A binder for this site on a RusA family crossover junction endodeoxyribonuclease, from Nocardiaceae, faces a mixed chemical problem. The largely helical surface sets tryptophans, prolines and other greasy residues among arginines and an aspartate, so the binder must cover nonpolar patches while accommodating the charges beside them.

Target sequence: MTRSGTTYTLDIPHERPPMTANDQRRATWPQVRVAKSRTASDVAWMARQAKLQPIPGPVRVTVTWWAPNARRRDPDCLGPWCKAALDALVSCGVLVDDSSRFVLSVTQEIRLDRENPRITITLEPEEGDHA

The starting design is a helical minibinder of 85 residues: HEEEKEGREIFKLRDKIFDLLEILIRLVEERGEDEEDVEEYFEEIEELLEKAENPEFSKDDIKEIIKEVIELIEEILKDFKRKKQ

This is the structural model for those sequences.
């Protein structure tokens, strides 16, 4: 499959998400609010620092948690993080919106990086079938 | 480069705000305090953070606002602890 456009990667220098899906199910409303705000703030600030330009067409999104250890984790534990991150990208103007028309897929990955744990967002623009 | 270092410095300062908010929430919950008080704290802090997100502000201005937010939260924590004594 041939891709078009430039791939963009944002590096969020946090060792772990503030809240996994399991954490959120147990959390109080204020805890969820702060965790969402932290993610939104991180993503918006790092997008601004990277001078990420608006992407007018659809994208495929990959969110990778480079975890600090090999502890067993569910591959979808990043759901709350991904939702907050996409909302932030829309709010700061990088994405048009986060509907299926503009976000074609969201892939969550967990990999290991003991030396530099972090979370990355990769945005792969794809020329839409509708201009 | 100098611009990238300053951006990372501001990121760490903003991160401290959220660390302090997590501490505040935990203290409120441990002591069984009213959720209404927590809401008032968040509203005030969010107004200041929105001010800091103005794209027309220089990084020096943003740093100053963020430091003011940190001082505000630290004062709230101090008052909260004094109330318990």
């Amino acid at each position: 499959m041939t891709r078009s456009g430039t791939t963009y990667t944002l590096d969020i220098p946090h060792e772990r998400p503030p809240m996994t899906a399991n954490d959120q199910r147990r959390a109080t409303w204020p805890q969820v609010r702060v965790a969402k705000s932290r993610t939104a703030s991180d993503v918006a600030w790092m997008a601004r620092q990277a001078k990420l330009q608006p992407i007018p067409g659809p994208v495929r999104v990959t969110v990778t948690w480079w975890a600090p250890n090999a502890r067993r984790r569910d591959p979808d534990c990043l759901g709350p993080w991904c939702k907050a991150a996409l909302d932030a990208l829309v709010s700061c103007g990088v994405l048009v919106d986060d509907s299926s028309r503009f976000v074609l897929s969201v892939t969550q990955e967990i990999r290991l990086d003991r030396e530099n744990p972090r979370i990355t967002i990769t945005l792969e623009p794809e020329e839409g079938d509708h201009a | 480069h100098e611009e990238e270092k300053e951006g990372r410095e501001i990121f760490k300062l903003r991160d401290k705000i959220f660390d302090l908010l997590e501490i505040l929430i935990r203290l409120v919950e441990e002591r069984g305090e009213d959720e209404e008080d927590v809401e008032e704290y968040f509203e005030e802090i969010e107004e200041l953070l929105e001010k800091a997100e103005n794209p027309e502000f220089s990084k020096d201005d943003i740093k100053e606002i963020i430091k003011e937010v940190i001082e505000l939260i630290e004062e709230i924590l101090k008052d909260f602890k004094r109330k318990k004594q």

All structures and binding changes here are computed predictions, not experimental observations. Each mutant carries one or two swaps in the binder and is compared with the template, the best design so far.

## Mutant 1: F11M and E39W

Binder Phe11 lies against target Pro13, His14, Asp42, Trp45 and Met46, while binder Glu39 pairs with target Arg33. Do these swaps tend to improve or spoil binding?

Prediction: They tend to spoil it. Met11 loses target His14 and Asp42, and Trp39 trades the salt bridge for packing on target Trp29, Pro30 and Arg33. Either loss could be responsible.

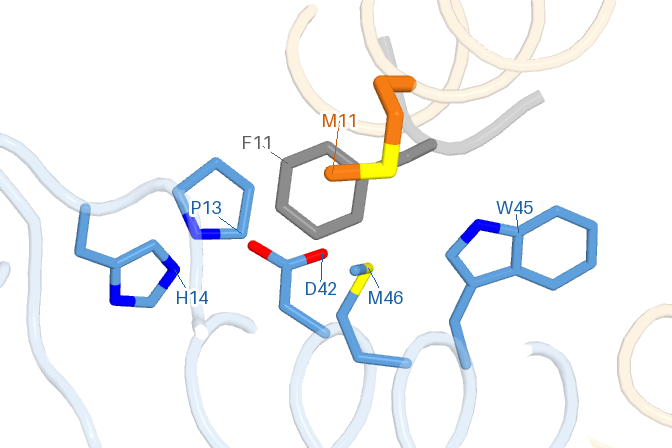
F11M beside target Pro13, His14, Asp42, Trp45 and Met46, with the old side chain gray, the new one orange and target residues blue. Only one of the repeated predictions is pictured each time, with dashes for its possible hydrogen bonds; the text follows the consensus of the predictions, so the two can differ.

## Mutant 2: R8N and E22D

In the binder's first helix, Arg8 has no lasting target contact and Glu22 forms a salt bridge with target Arg38. Does this pair improve or worsen binding?

Prediction: Neither; it looks neutral. Asn8 also stays clear of the target, and the shorter Asp22 still reaches target Arg38, probably helped by arginine's flexibility. The template stays.

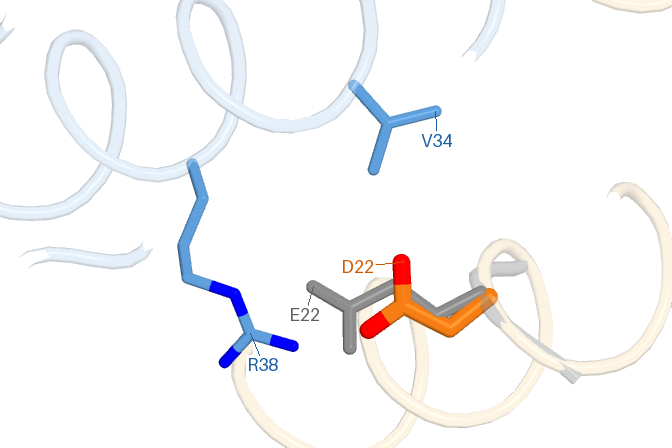
E22D with target Val34 and Arg38.

## Mutant 3: F18A and E39D

Binder Phe18 rests on target Ser37, Arg38 and Ser41, with a backbone hydrogen bond to Arg38. Binder Glu39 pairs with target Arg33. Will the target be held less tightly?

Prediction: Yes, less tightly. Asp39 keeps its bridge, but Ala18 makes no stable contact, and binder Asp15 and Asp19 let go of target Arg38. Removing the ring seems the likelier cause.

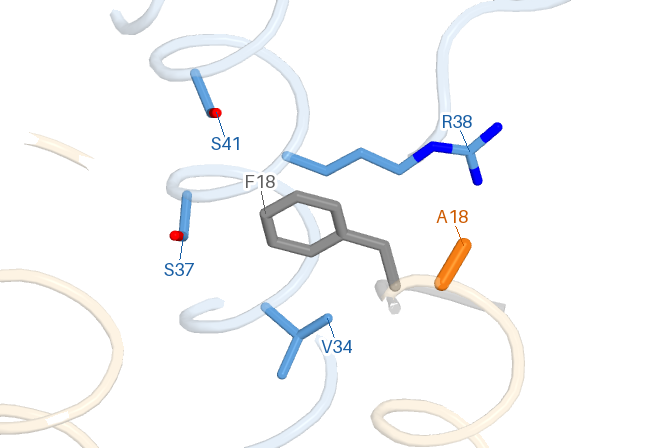
F18A with target Val34, Ser37, Arg38 and Ser41.

## Mutant 4: D15W

Binder Asp15 pairs with target Arg38 but also sits near the like charge of target Asp42. Judge this mutant: does binding drop?

Prediction: Yes, it drops. Trp15 touches target Pro13 and hydrogen-bonds to target Asp42, yet leaves target Arg38 without this partner. Relieving the repulsion apparently does not make up for that.

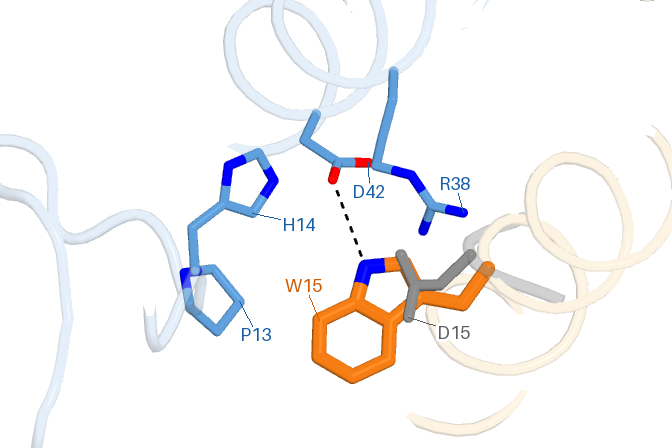
D15W with target Pro13, His14, Arg38 and Asp42.

## Mutant 5: R14F and E46Q

Binder Arg14 hydrogen-bonds to target Ser41 and packs against both it and Trp45. Binder Glu46, in the second helix, pairs with target Arg33. How does binding change?

Prediction: The swaps erode it. Phe14 keeps the packing without the hydrogen bonds, and Gln46 merely grazes target Ser37. The lost salt bridge or an ill-fitting rigid ring may be the cost.

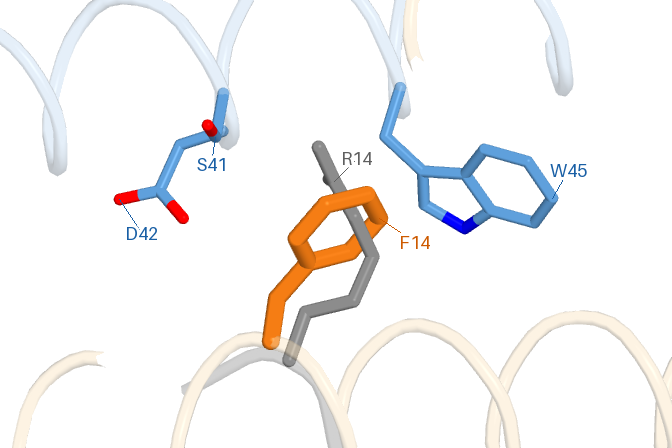
R14F with target Ser41, Asp42 and Trp45.

## Mutant 6: E29M and E46D

Binder Glu29 leans on target Thr28 and hydrogen-bonds to it and Gln31, while binder Glu46 pairs with target Arg33. Is this mutant likely to help or harm binding?

Prediction: It is likely to harm it. Met29 replaces the hydrogen bonds with packing on target Thr28 and Pro30, and Asp46 keeps the bridge. The contacts do not settle which swap hurts.

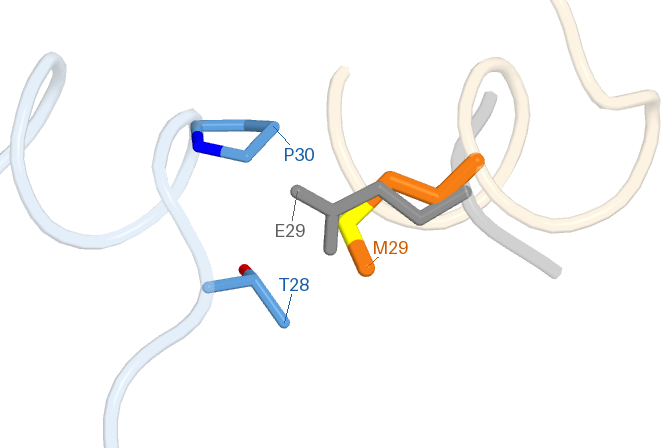
E29M with target Thr28 and Pro30, the old binder laid onto the new pose.

## Mutant 7: D15Y and E39K

Binder Asp15 and Glu39 form salt bridges with target Arg38 and Arg33, respectively. Does replacing both improve or worsen binding?

Prediction: It worsens it. Tyr15 finds no steady partner, Lys39 lies against target Trp29, and binder Phe11 slips off target Asp42, Trp45 and Met46. Giving up both bridges and adding positive charge to an arginine-rich face plausibly unsettles the fit.

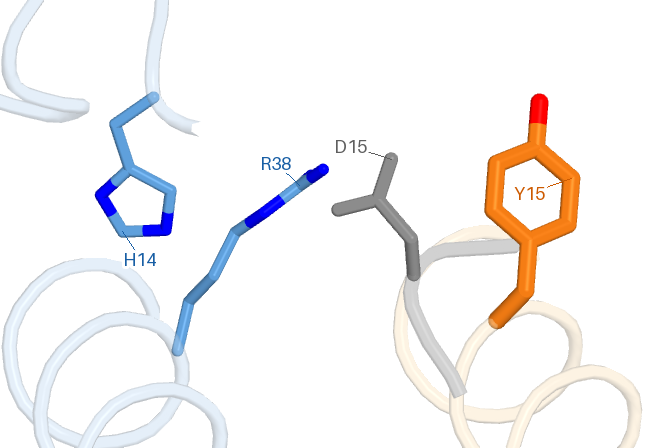
D15Y with target His14 and Arg38.

## Mutant 8: I10L and E29Y

Binder Ile10 touches target Trp45, and binder Glu29 hydrogen-bonds to target Thr28 and Gln31. Will the grip be looser after these swaps?

Prediction: No, about equally tight, so the template stays. Leu10 still meets target Trp45, and Tyr29 lies on target Thr28 and Pro30. The hydrogen bonds at binder position 29 thus appear replaceable, at least in this pairing.

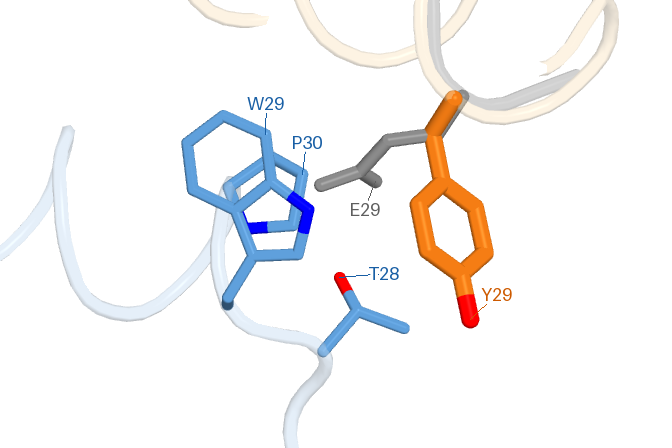
E29Y with target Thr28, Trp29 and Pro30, the old binder superimposed on the new pose.

## Mutant 9: F18L and I62T

Binder Phe18 covers target Ser37, Arg38 and Ser41, and Ile62, in the binder's third helix, touches target Trp45. Judge the pair: does binding fall?

Prediction: Yes, it falls steeply. No reliable bound arrangement emerges, so new contacts cannot be read. Leucine may be a poor substitute for the broad ring, though the threonine could contribute.

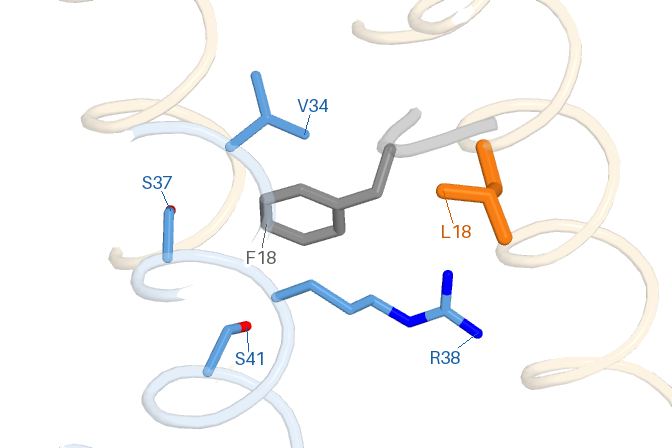
F18L with target Val34, Ser37, Arg38 and Ser41.

## Mutant 10: R14L

Binder Arg14 hydrogen-bonds to target Ser41 and lies along target Trp45. What does leucine here do to binding?

Prediction: It boosts binding, and R14L enters the template. Leu14 keeps the contact with target Trp45, while binder Val28 gains target Trp29 and Pro30 and binder Phe11 loses Trp45. An uncharged aliphatic side chain probably suits the edge of this tryptophan, and the hydrogen bonds to serine seem dispensable.

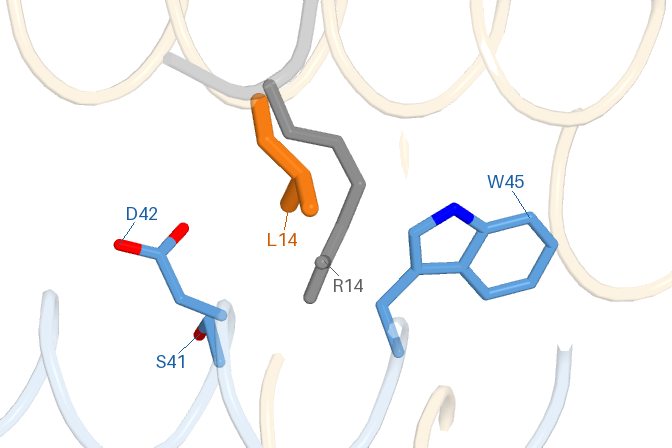
R14L with target Ser41, Asp42 and Trp45.

## Mutant 11: E6K and G7A

Binder Glu6 has no regular partner on the target, while binder Gly7 makes a backbone hydrogen bond to target Trp45. Do these swaps tend to strengthen or weaken binding?

Prediction: They tend to weaken it. Lys6 stays free, Ala7 touches target Gln49 in place of the hydrogen bond, and binder Glu3 loses its bridge to target Lys51. The methyl may obstruct a close approach, or the added positive charge may be unwelcome.

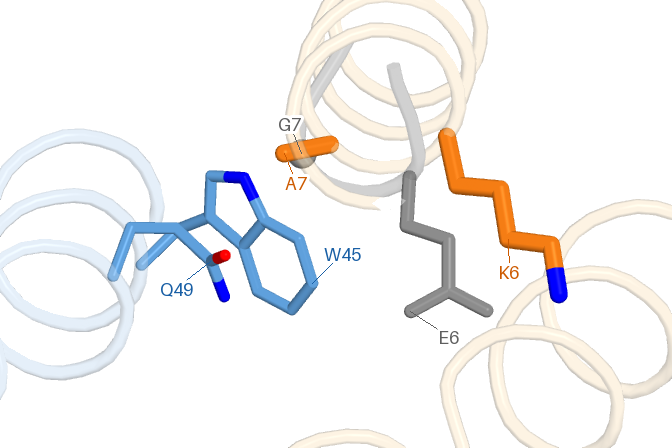
G7A and E6K with target Trp45 and Gln49.

## Mutant 12: D15N and E35F

Binder Asp15 pairs with target Arg38. In the template, binder Glu35 touches target Trp29 and pairs with target Arg33. Does exchanging both acids improve or worsen binding?

Prediction: It improves it, and both swaps join the template. Asn15 hydrogen-bonds to target His14, Arg38 and Asp42, and Phe35 packs against target Trp29 and Pro30. Binder Asp19 and Glu22 regain bridges to target Arg38.

An amide both donates and accepts hydrogen bonds, so it should suit a spot between opposite charges, where the aromatic replacements engage fewer polar partners. The new phenyl ring meets a nonpolar patch. Neither swap is tested alone, so the credit is shared.

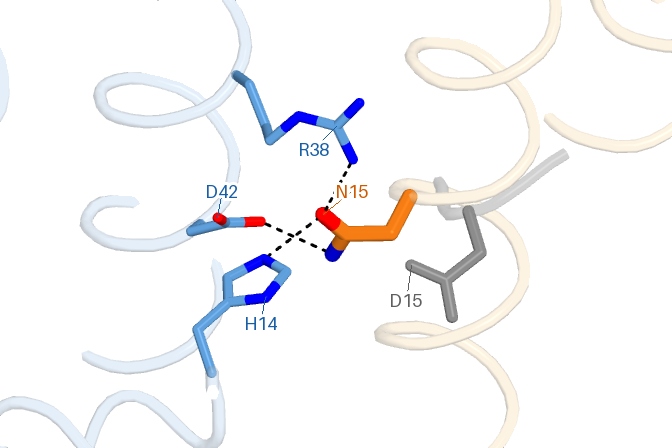
D15N with target His14, Arg38 and Asp42.

## Mutant 13: D19Q and I62E

Binder Asp19 pairs with target Arg38, and binder Ile62 rests on target Trp45. Will this mutant hold the target less tightly?

Prediction: Yes, much less tightly. Glu62 still touches target Trp45 and gains a bridge to target Arg48, but Gln19 has no lasting contact and binder Glu22 also releases target Arg38. Weaker pairing with that arginine, or a charge partly buried against tryptophan, could explain it.

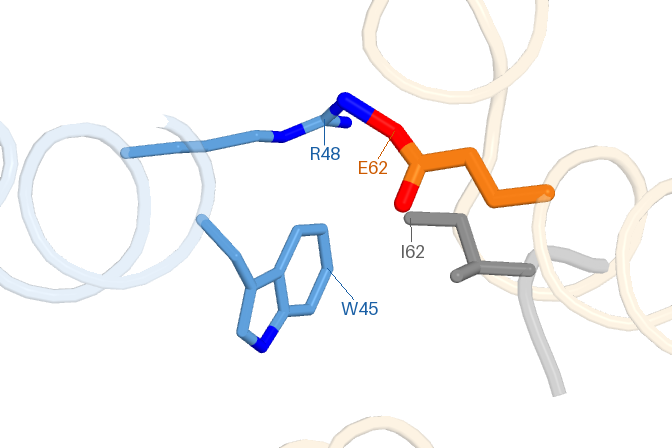
I62E with target Trp45 and Arg48.

## Mutant 14: E3Y and F18Q

Binder Glu3 now only brushes target Gln49, while binder Phe18 sits on target Ser37, Arg38 and Ser41. What is your verdict: does binding drop?

Prediction: Yes, it drops sharply, and the binder's placement is too uncertain to assign contacts. Every mutant lacking Phe18 fares worse, which suggests the ring is an anchor, although each carries a second swap.

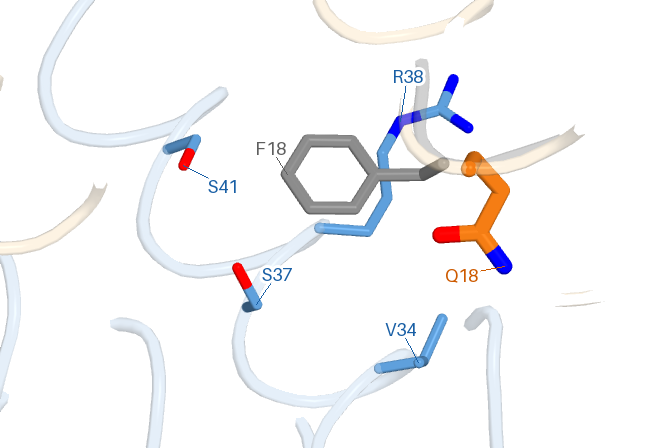
F18Q with target Val34, Ser37, Arg38 and Ser41.

## Mutant 15: F11W

Binder Phe11 nestles among target Pro13, His14, Asp42, Trp45 and Met46. Briefly, how does tryptophan here change binding?

Prediction: It erodes binding. Like methionine earlier, Trp11 keeps target Pro13, Trp45 and Met46 but loses His14 and Asp42. Binder Asn15 also loses its hydrogen bond to target Asp42. The pocket seems to favor phenylalanine's particular shape over bulk alone.

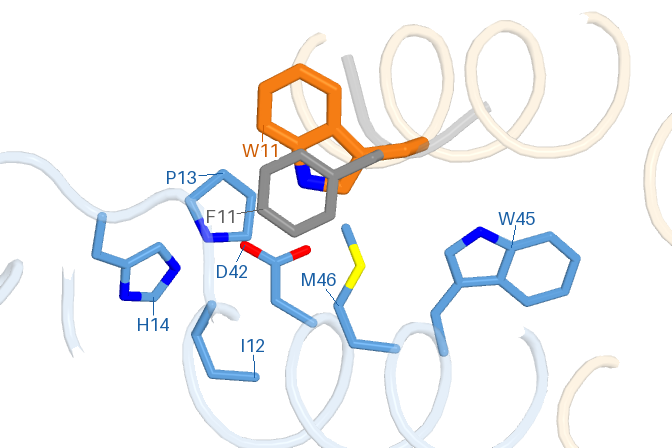
F11W with target Ile12, Pro13, His14, Asp42, Trp45 and Met46.

## Mutant 16: L14M and E53Y

Binder Leu14 touches target Trp45, and Glu53, in the binder's second helix, touches target Ala44. Would these swaps tend to improve or spoil binding?

Prediction: They seem to do neither, and the template stays. Met14 keeps target Trp45, consistent with a preference for aliphatic side chains there. Tyr53 spreads over target Ser41 and Ala44 with no evident net gain.

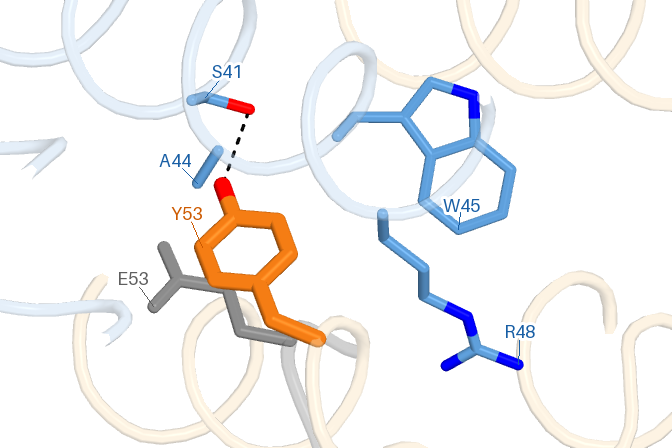
E53Y with target Ser41, Ala44, Trp45 and Arg48.

## Mutant 17: I25F and E39R

Binder Ile25 fits against target Pro30 and Val34, and binder Glu39 pairs with target Arg33. Is binding better or worse with these swaps?

Prediction: Far worse. Phe25 keeps the same partners, but Arg39 lies on target Trp29 with no salt bridge, and binder Glu29 loses its hydrogen bonds to target Thr28 and Gln31. Reversing the charge near target Arg33 is a likely cost, and the larger ring may add crowding.

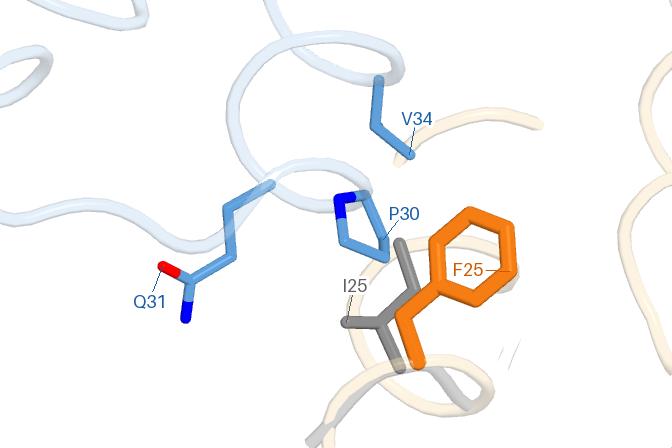
I25F with target Pro30, Gln31 and Val34.

## Mutant 18: E53V and I62S

Binder Glu53 touches target Ala44, and binder Ile62 touches target Trp45. Will the target be bound less tightly?

Prediction: No, more tightly, and both swaps are kept. Val53 packs against target Ala44 and Trp45, while Ser62 stays on Trp45 and hydrogen-bonds to target Arg48. Binder Ala52 and Pro55 also engage that arginine.

Smaller side chains may let this end settle closer, though neither swap is isolated. Threonine at binder position 62 belongs to a much poorer mutant, so a hydroxyl is no guarantee, but that mutant also lacks Phe18.

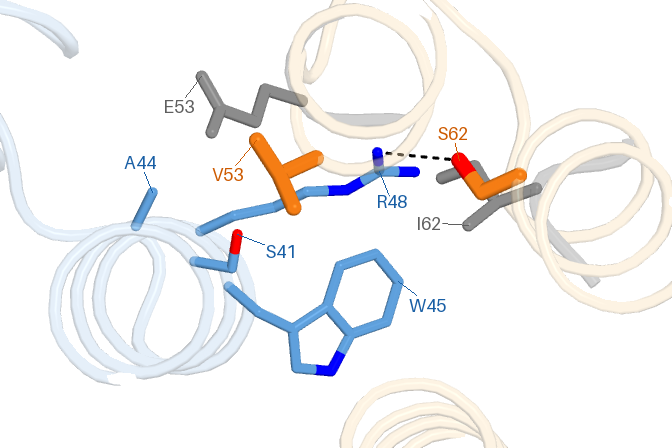
E53V and I62S with target Ser41, Ala44, Trp45 and Arg48.

## What this target wants

The best design carries R14L, D15N, E35F, E53V and I62S, and is predicted, with a confidently modelled interface, to bind far better than the start.

Final sequence: HEEEKEGREIFKLLNKIFDLLEILIRLVEERGEDFEDVEEYFEEIEELLEKAVNPEFSKDDSKEIIKEVIELIEEILKDFKRKKQ

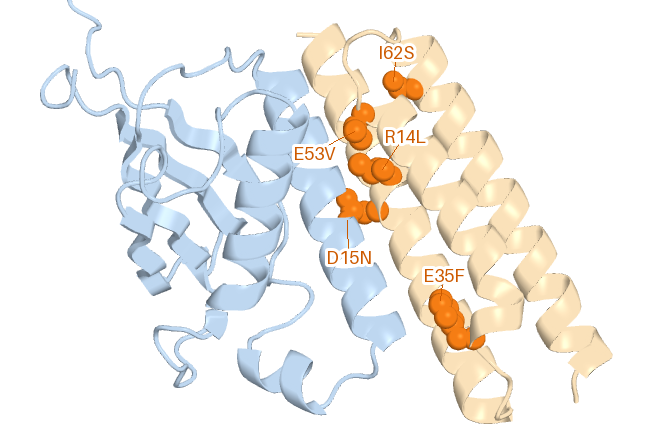
The whole final complex, with the target pale blue, the binder pale orange and side chains that differ from the start as orange spheres.

The predictions favor a first helix anchored by two phenylalanines: binder Phe11 in the pocket by target Pro13 and Met46, and binder Phe18 across target Ser37, Arg38 and Ser41. Around target Trp45 they favor Gly7, aliphatic residues at binder positions 10 and 14, and the compact pair Val53 and Ser62, with the serine reaching target Arg48. At the other end, binder Leu21, Ile25, Phe35 and Phe42 cover the patch formed by target Trp29, Pro30 and Val34.

Among the charges, they favor a small neutral amide at binder position 15, acids at 19 and 22 facing target Arg38, and acids at 39 and 46 facing target Arg33. Even shortening the latter acids occurs only in poorer mutants, so glutamate is the safer choice there.

They argue against replacing either anchor, placing bulky rings at binder position 15, or putting positive charge at 39. Only R14L, D15W and F11W are tested alone, so the other preferences are more tentative.